# Fitting a nanobody to a charged helix

How does a protein grip a surface rich in glutamate and lysine? Their charged tips are comfortable in water, so a binder must offer them polar partners or work with the hydrocarbon around them. We meet this problem on a helix and its neighbouring residues in a CRM domain-containing protein from Spirochaetota.

Our target: MNSSVRSFLKAQAHSLKPIVMVGKSGLEERVIAAMNEALGSHELVKVKFQAFKDEIRPLAEELAVKTKSELVSIIGFIATFYRESEEHLIHIPKDLLKKGE

Our starting nanobody: AVQLQASGGGFVQPGGSLRLSCAASGFDSSRYDTGWFRQAPGKEREFVSYIDYRGYFTYYEDSVKGRFTISRDNSKNTVYLQMNSLRAEDTATYYCAATRRSTVNMDSYEYWGQGTQVTVSS

The predicted pose of the binder on its target:
């Protein structure tokens, strides 16, 4: 994901509310399943980490890999993720998709 | 120049084992996550396994989980893929790649190794 696309997605996510919560038990199977459901339904998903203050980035990085999604941003206890679905709900401007030369 | 060298491929019978190596030169691979990918003839390249740069977590595609083990030795700038219980469907060219992003998306990988062929047949 290039920086222009990431900035676009970050702006699109600004007013979203977290719909997936990660508690003290970390990345349990039910969290991964909920995240996959949310990504399929919304493509752009905020996750709130309710614990692990000093380990949010490692957990968010692991979650991105395990859900085959892209980590867009981390702000405080909230991380934003993107995964394109067959529904193509988020319309990224085509000029942003061009790989730079 | 930065290089990744994938090696360790070969011919093996079903149920056999191989150990692939991905040796890095020209950069400090201990600051990069590593992914293994594979491509069978006539198919798209697909994700196989992932290890983060610190070795804190690994991840495996479902079809290889329990049979493949990724590991790293940062003192040698090398990542390994131990492949056990090999099956005919594991036949492919295997590629290692390095990224600073936590992703399975091939487009985000900065450095790619030459492929090494794995052939599983009776």

Structures and outcomes here are computed rather than measured, with each change's effect inferred from how a structure prediction model rates the interface. Numbering runs sequentially along each chain, without an antibody scheme. Every change is in the binder, whose variable loops are CDR1, CDR2 and CDR3, and each trial starts from the best design so far.

## 1. Y59K + D107E

We begin with Y59 in CDR2, which rests against target V65 and K66, and D107 in CDR3, which has no lasting contact. The binder with Y59K + D107E should bind far less avidly than the start, the model predicts. It cannot be placed reliably. Perhaps lysine gives up a useful ring and repels target K66, though we cannot separate the two changes.

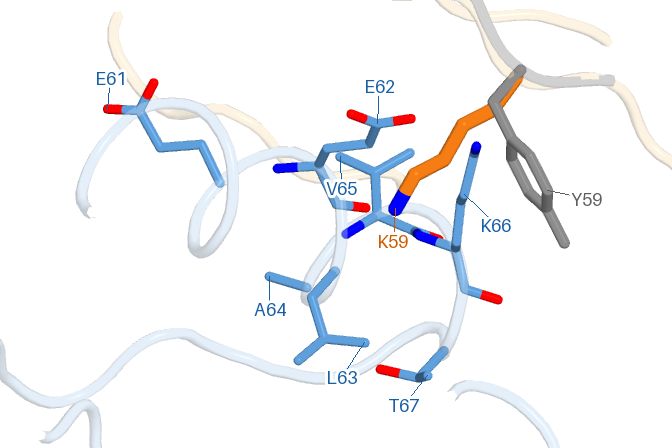
Y59K near target V65 and K66, with the old side chain gray, the new one orange and target residues blue. The close-ups each come from a single predicted structure, whose polar contacts are dashed; the discussion ignores those that don't recur across predictions.

## 2. F57W + N105R

F57 in CDR2 lies against target E61, E62 and V65, while N105 in CDR3 just grazes target E70. After F57W + N105R, the binder is predicted to hold on about as tightly, and we keep the start. The pose differs, however: W57 meets target A64, V65 and K68, and R105 meets target E62. A similar outcome can conceal a different arrangement.

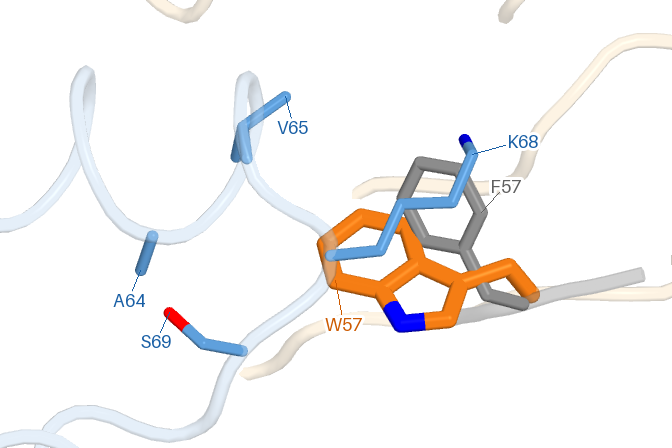
F57W beside target A64, V65 and K68, with the old binder laid onto the new pose.

## 3. Y59V + S102I

Y59 covers target V65 and K66, and S102 in CDR3 touches target E61. In our computational screen, Y59V + S102I is predicted to weaken binding greatly. No dependable pose emerges. Valine may be too short to replace the ring, isoleucine may crowd the helix, or both.

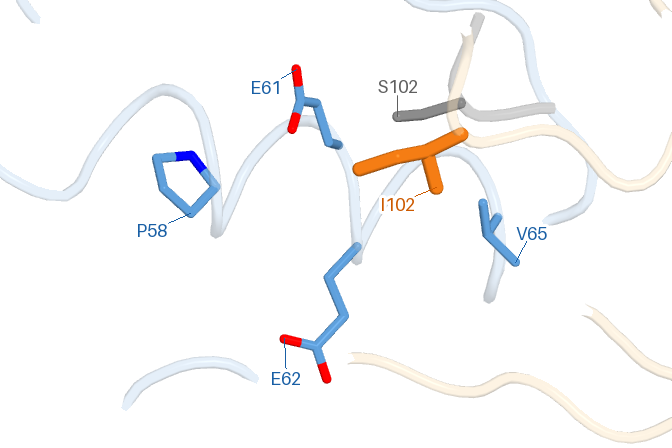
S102I near target E61, E62 and V65.

## 4. F57L

F57L replaces the ring lying on target E61, E62 and V65 with a branched hydrocarbon. Predicted binding deteriorates, and the binder's placement becomes uncertain. Since leucine is also hydrophobic, the ring's size or flatness probably matters.

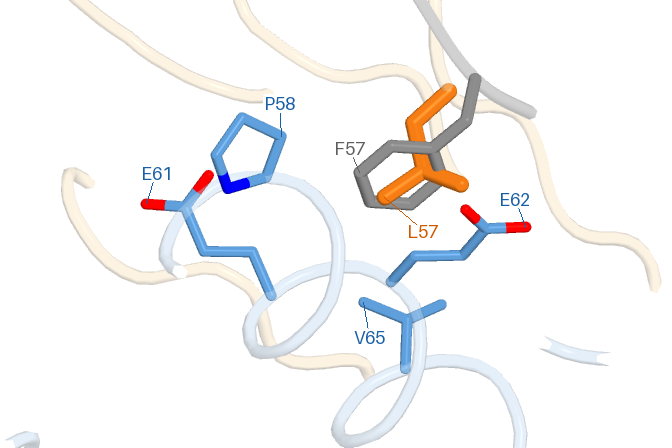
F57L beside target E61, E62 and V65.

## 5. D33N

D33N turns an acid into an amide at a CDR1 position with no regular target partner. According to the structural model, this increases binding, and we carry it forward. N33 has no regular partner either, but binder N105 gains a hydrogen bond to target E70. Removing a charge may help the loops settle or ease repulsion from the target's glutamates.

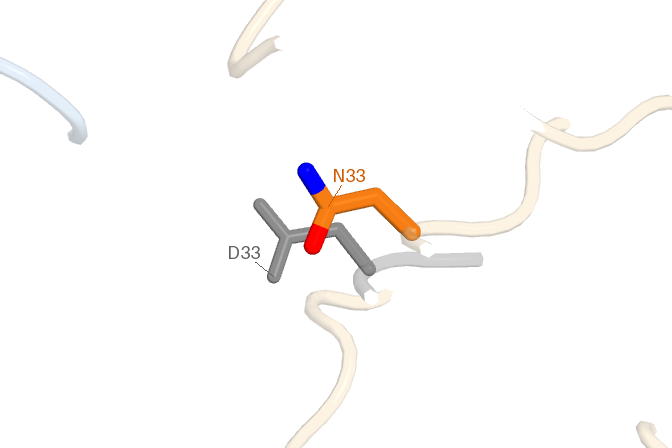
D33N, with no target residue close enough to draw.

## 6. V104T

V104 in CDR3 leans on target K68, and V104T swaps one of its methyl groups for a hydroxyl. This binder is expected to bind far less avidly than the best design so far. The model finds no convincing fit. Because the shapes are so alike, polarity is the likely problem: lysine's hydrocarbon stem offers a hydroxyl nothing to replace lost water.

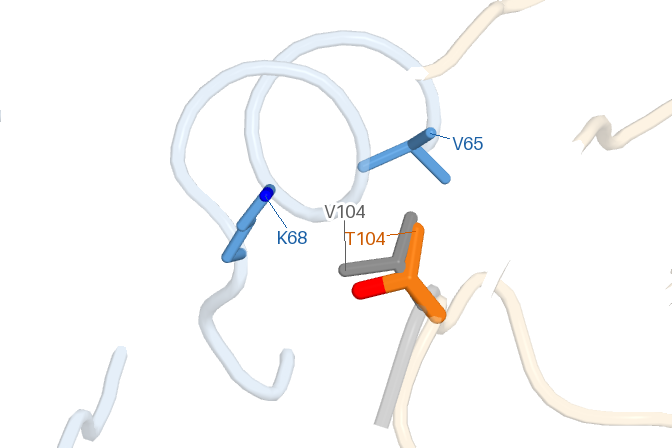
V104T beside target V65 and K68.

## 7. F57L + N105S

F57 now touches target E62, V65 and K66, and N105 hydrogen-bonds to target E70. After F57L + N105S, the modelled binder holds on far more loosely. Its position is unresolved. Serine may fall short of the glutamate, compounding the loss of the ring, but its share is not isolated.

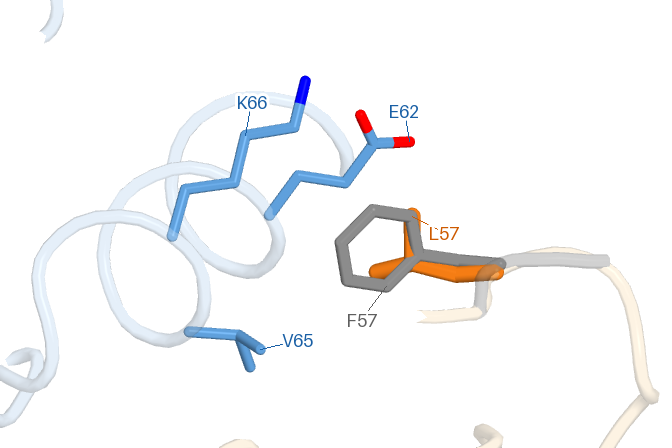
F57L near target E62, V65 and K66.

## 8. F57I

What about isoleucine in place of the ring against target E62, V65 and K66? F57I is predicted to weaken binding sharply. We get no trustworthy contacts, but a side chain that branches close to the backbone plausibly cannot cover the same stretch of helix.

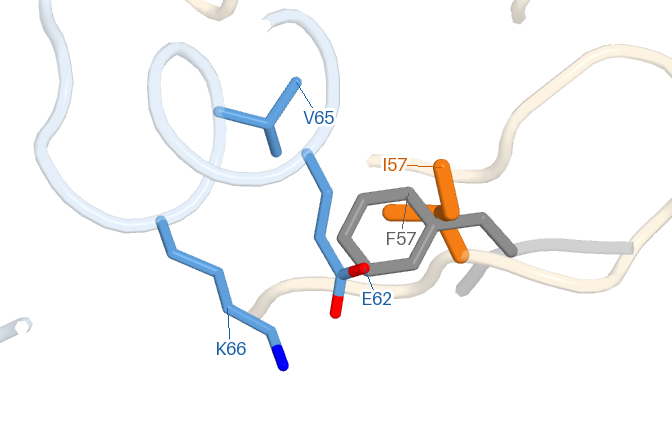
F57I alongside target E62, V65 and K66.

## 9. F57H

F57H offers the same target residues, E62, V65 and K66, a smaller, nitrogen-containing ring. Computed binding deteriorates severely, leaving no clear pose. Aromaticity alone seems insufficient, as histidine is probably too small or too polar.

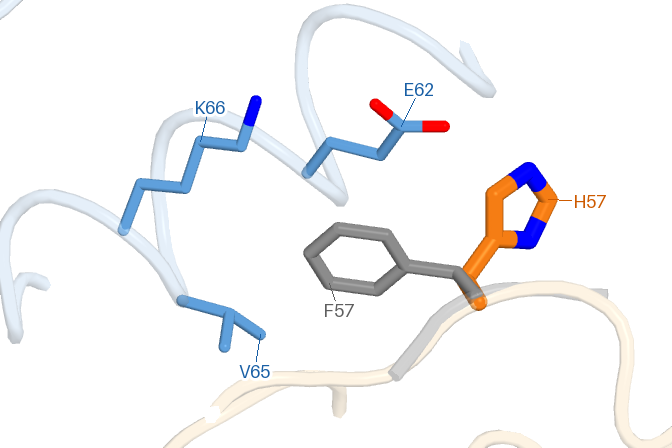
F57H with target E62, V65 and K66.

## 10. S29F + Y56D

S29F + Y56D adds a ring to CDR1 and trades one for an acid in CDR2. Neither old residue consistently touches the target. According to the model, the pair increases binding, so both changes join D33N. The new residues make no consistent contact either, so the contacts do not explain the gain, and neither change can claim it alone.

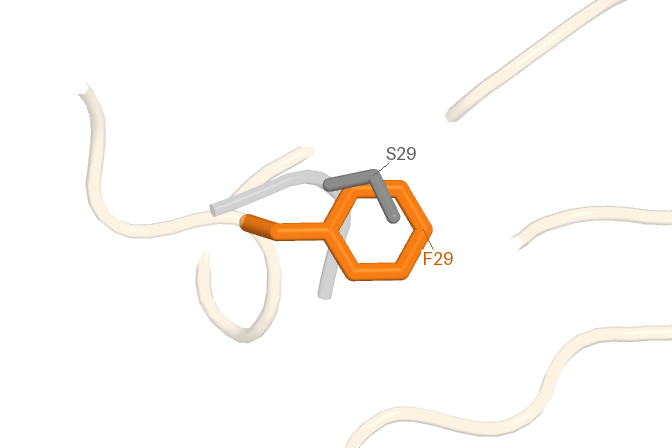
S29F, with no target residue near enough to show.

## 11. S102Y + V104T

S102 sits against target E61, and V104 now touches target V65 and K68. The binder with S102Y + V104T is expected to bind much less avidly than the best design so far. Its placement is unreliable. V104T was already costly alone, so we learn little about tyrosine.

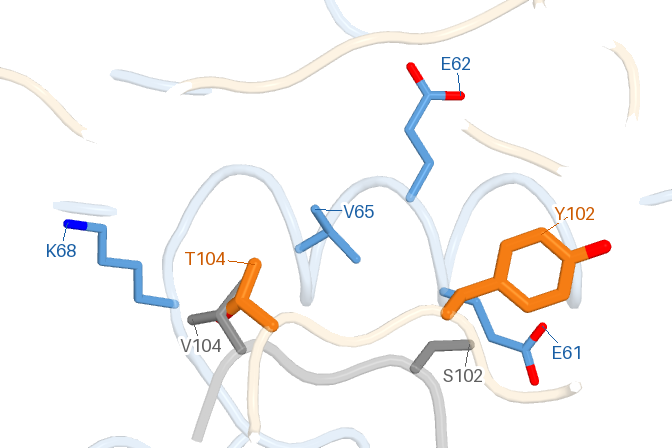
S102Y + V104T with target E61, E62, V65 and K68.

## 12. F29A + N33G

F29A + N33G trims two CDR1 residues that have no stable hold on the target. Afterwards, the binder is predicted to hold on far more loosely, with no well-defined pose. Lost contacts cannot explain this. Glycine may make the loop too flexible, or the ring may have supported its shape.

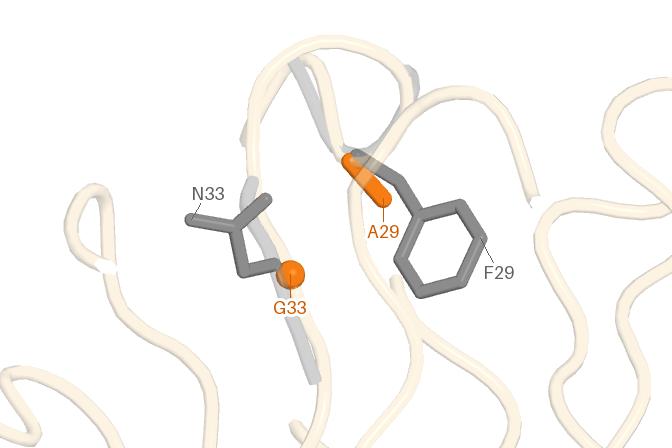
F29A + N33G, with no target residue within drawing distance.

## 13. Y59D

Y59D puts a short acid where the ring meets target V65 and K66. Our screen predicts much weaker binding and yields no credible arrangement. You might expect attraction to the lysine, but any such benefit apparently cannot replace broad nonpolar contact.

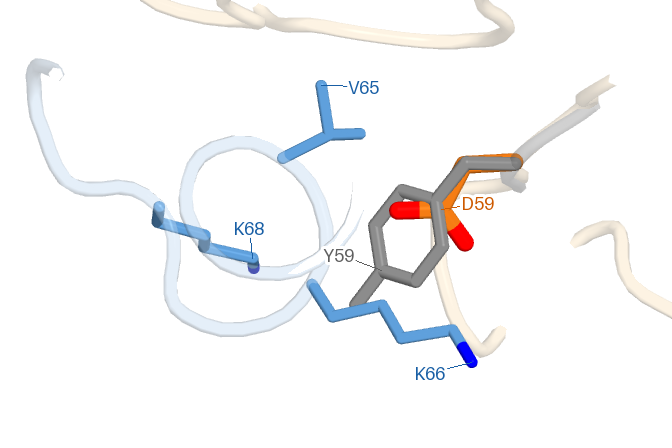
Y59D near target V65, K66 and K68.

## 14. V104S + S108N

V104 touches target V65 and K68, while S108, also in CDR3, hydrogen-bonds to the backbone of target M1. After V104S + S108N, modelled binding deteriorates greatly. The new contacts are uncertain. Serine plausibly shares threonine's polarity problem, and asparagine may also disturb the hydrogen bond.

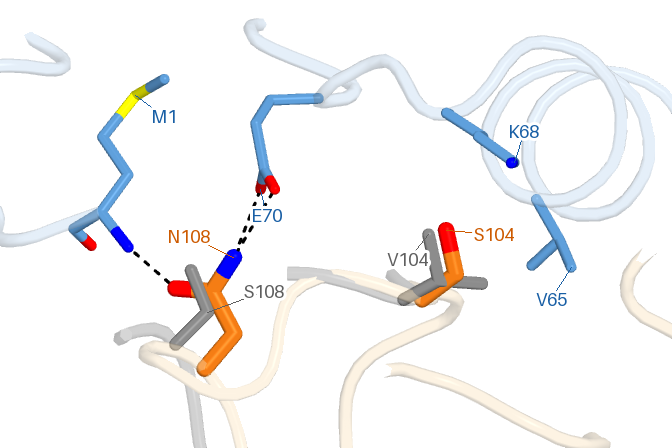
V104S + S108N with target M1, V65, K68 and E70.

## 15. F57L

We return to F57L, now in a binder carrying S29F + D33N + Y56D, where the ring touches target E62, V65 and K66. According to the model, it decreases binding. This time we can read the contacts: L57 keeps target E62 and V65 but loses K66. That supports the idea that the ring's reach matters.

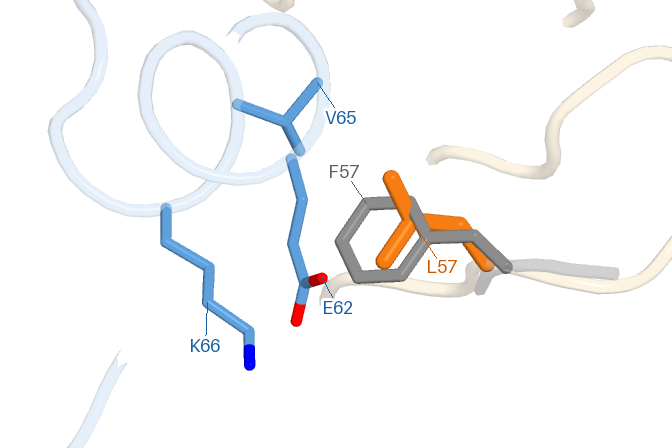
F57L next to target E62, V65 and K66.

## 16. V104F

V104F enlarges the hydrophobic side chain resting on target V65 and K68. By prediction, this binder should bind far less avidly than the best design so far. The model cannot settle on a placement. The space probably fits a compact group and cannot accommodate a ring.

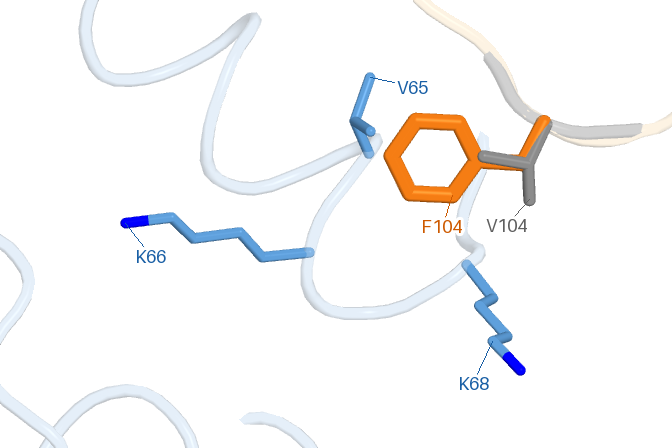
V104F near target V65, K66 and K68.

## 17. D52N

D52N neutralises a CDR2 acid that makes no persistent target contact. After this change, the binder is predicted to hold on more tightly, and we keep it. N52 gains no persistent contact, so the cause seems indirect, perhaps less repulsion from the target's glutamates or a better-shaped loop.

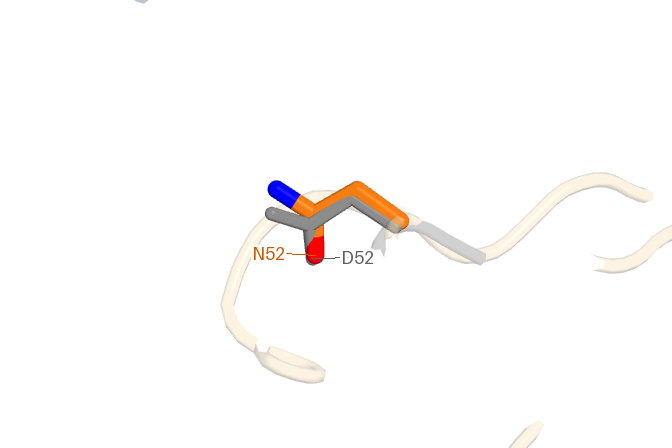
D52N, with no target residue close enough to appear.

## 18. T103Y

T103 in CDR3 hydrogen-bonds to target E70, and T103Y moves its hydroxyl to the end of a ring. In our screen, this is predicted to weaken binding drastically. No reliable pose remains. Tyrosine's bulk probably disrupts the close approach that the hydrogen bond requires.

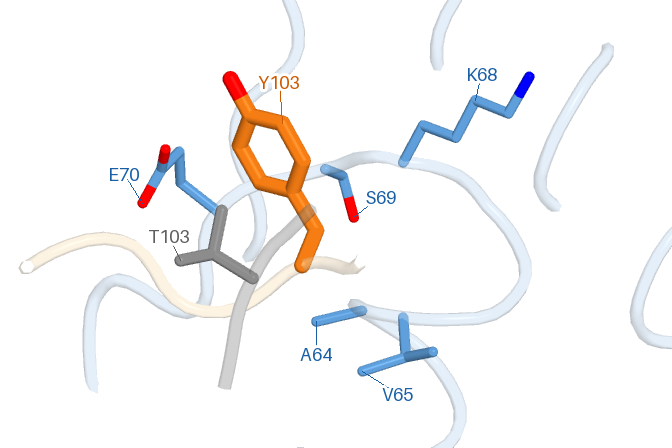
T103Y near target K68, S69 and E70.

## 19. Y59F

Y59F removes only the hydroxyl from the ring on target V65 and K66. Predicted binding remains comparable, and we retain tyrosine. F59 touches the same residues, suggesting that the ring does the work.

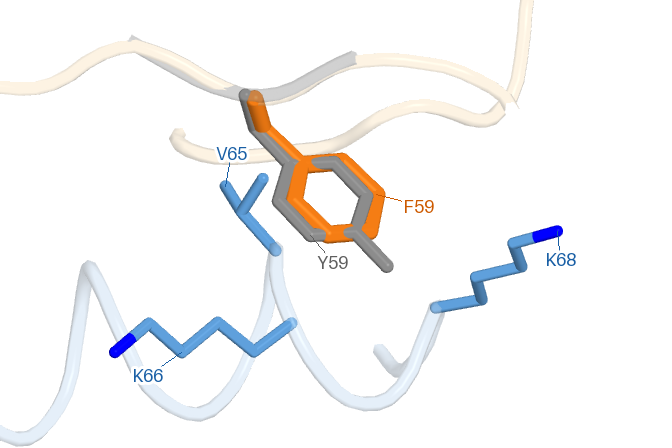
Y59F beside target V65, K66 and K68.

## What this target wants

The best design overall comes from trial 17 and carries S29F + D33N + D52N + Y56D. It is predicted to bind far better than the start, although confidence in its modelled interface is only moderate.

Its sequence: AVQLQASGGGFVQPGGSLRLSCAASGFDFSRYNTGWFRQAPGKEREFVSYINYRGDFTYYEDSVKGRFTISRDNSKNTVYLQMNSLRAEDTATYYCAATRRSTVNMDSYEYWGQGTQVTVSS

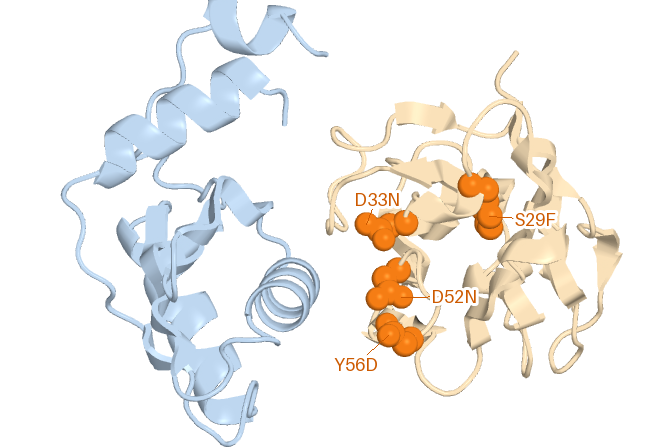
The whole final complex, with the target pale blue, the binder pale orange and side chains that differ from the start as orange spheres.

The predictions favor broad, nonpolar rings over the helix around target V65, where binder Y50 also sits. At binder position 57, phenylalanine beats leucine, isoleucine and histidine, while tryptophan, tried only with N105R, is comparable in another pose. At position 59, tyrosine or phenylalanine serves, and every variant lacking the ring fares much worse.

In CDR3, they favor compact residues: nonpolar V104 against target K68, and T103 hydrogen-bonded to target E70. Avoid a large ring at either position, or a hydroxyl at 104. Binder S102 and S108 keep their contacts with target E61 and M1, though neither is tested alone.

Finally, all the predicted gains come from positions without steady target contact. Asparagine is favored over aspartate at binder positions 33 and 52, yet the favorable pair S29F + Y56D adds an acid, so net charge is no simple guide. The predictions favor preserving the rings and compact contacts while tuning the residues around them, without trimming F29 and N33 together.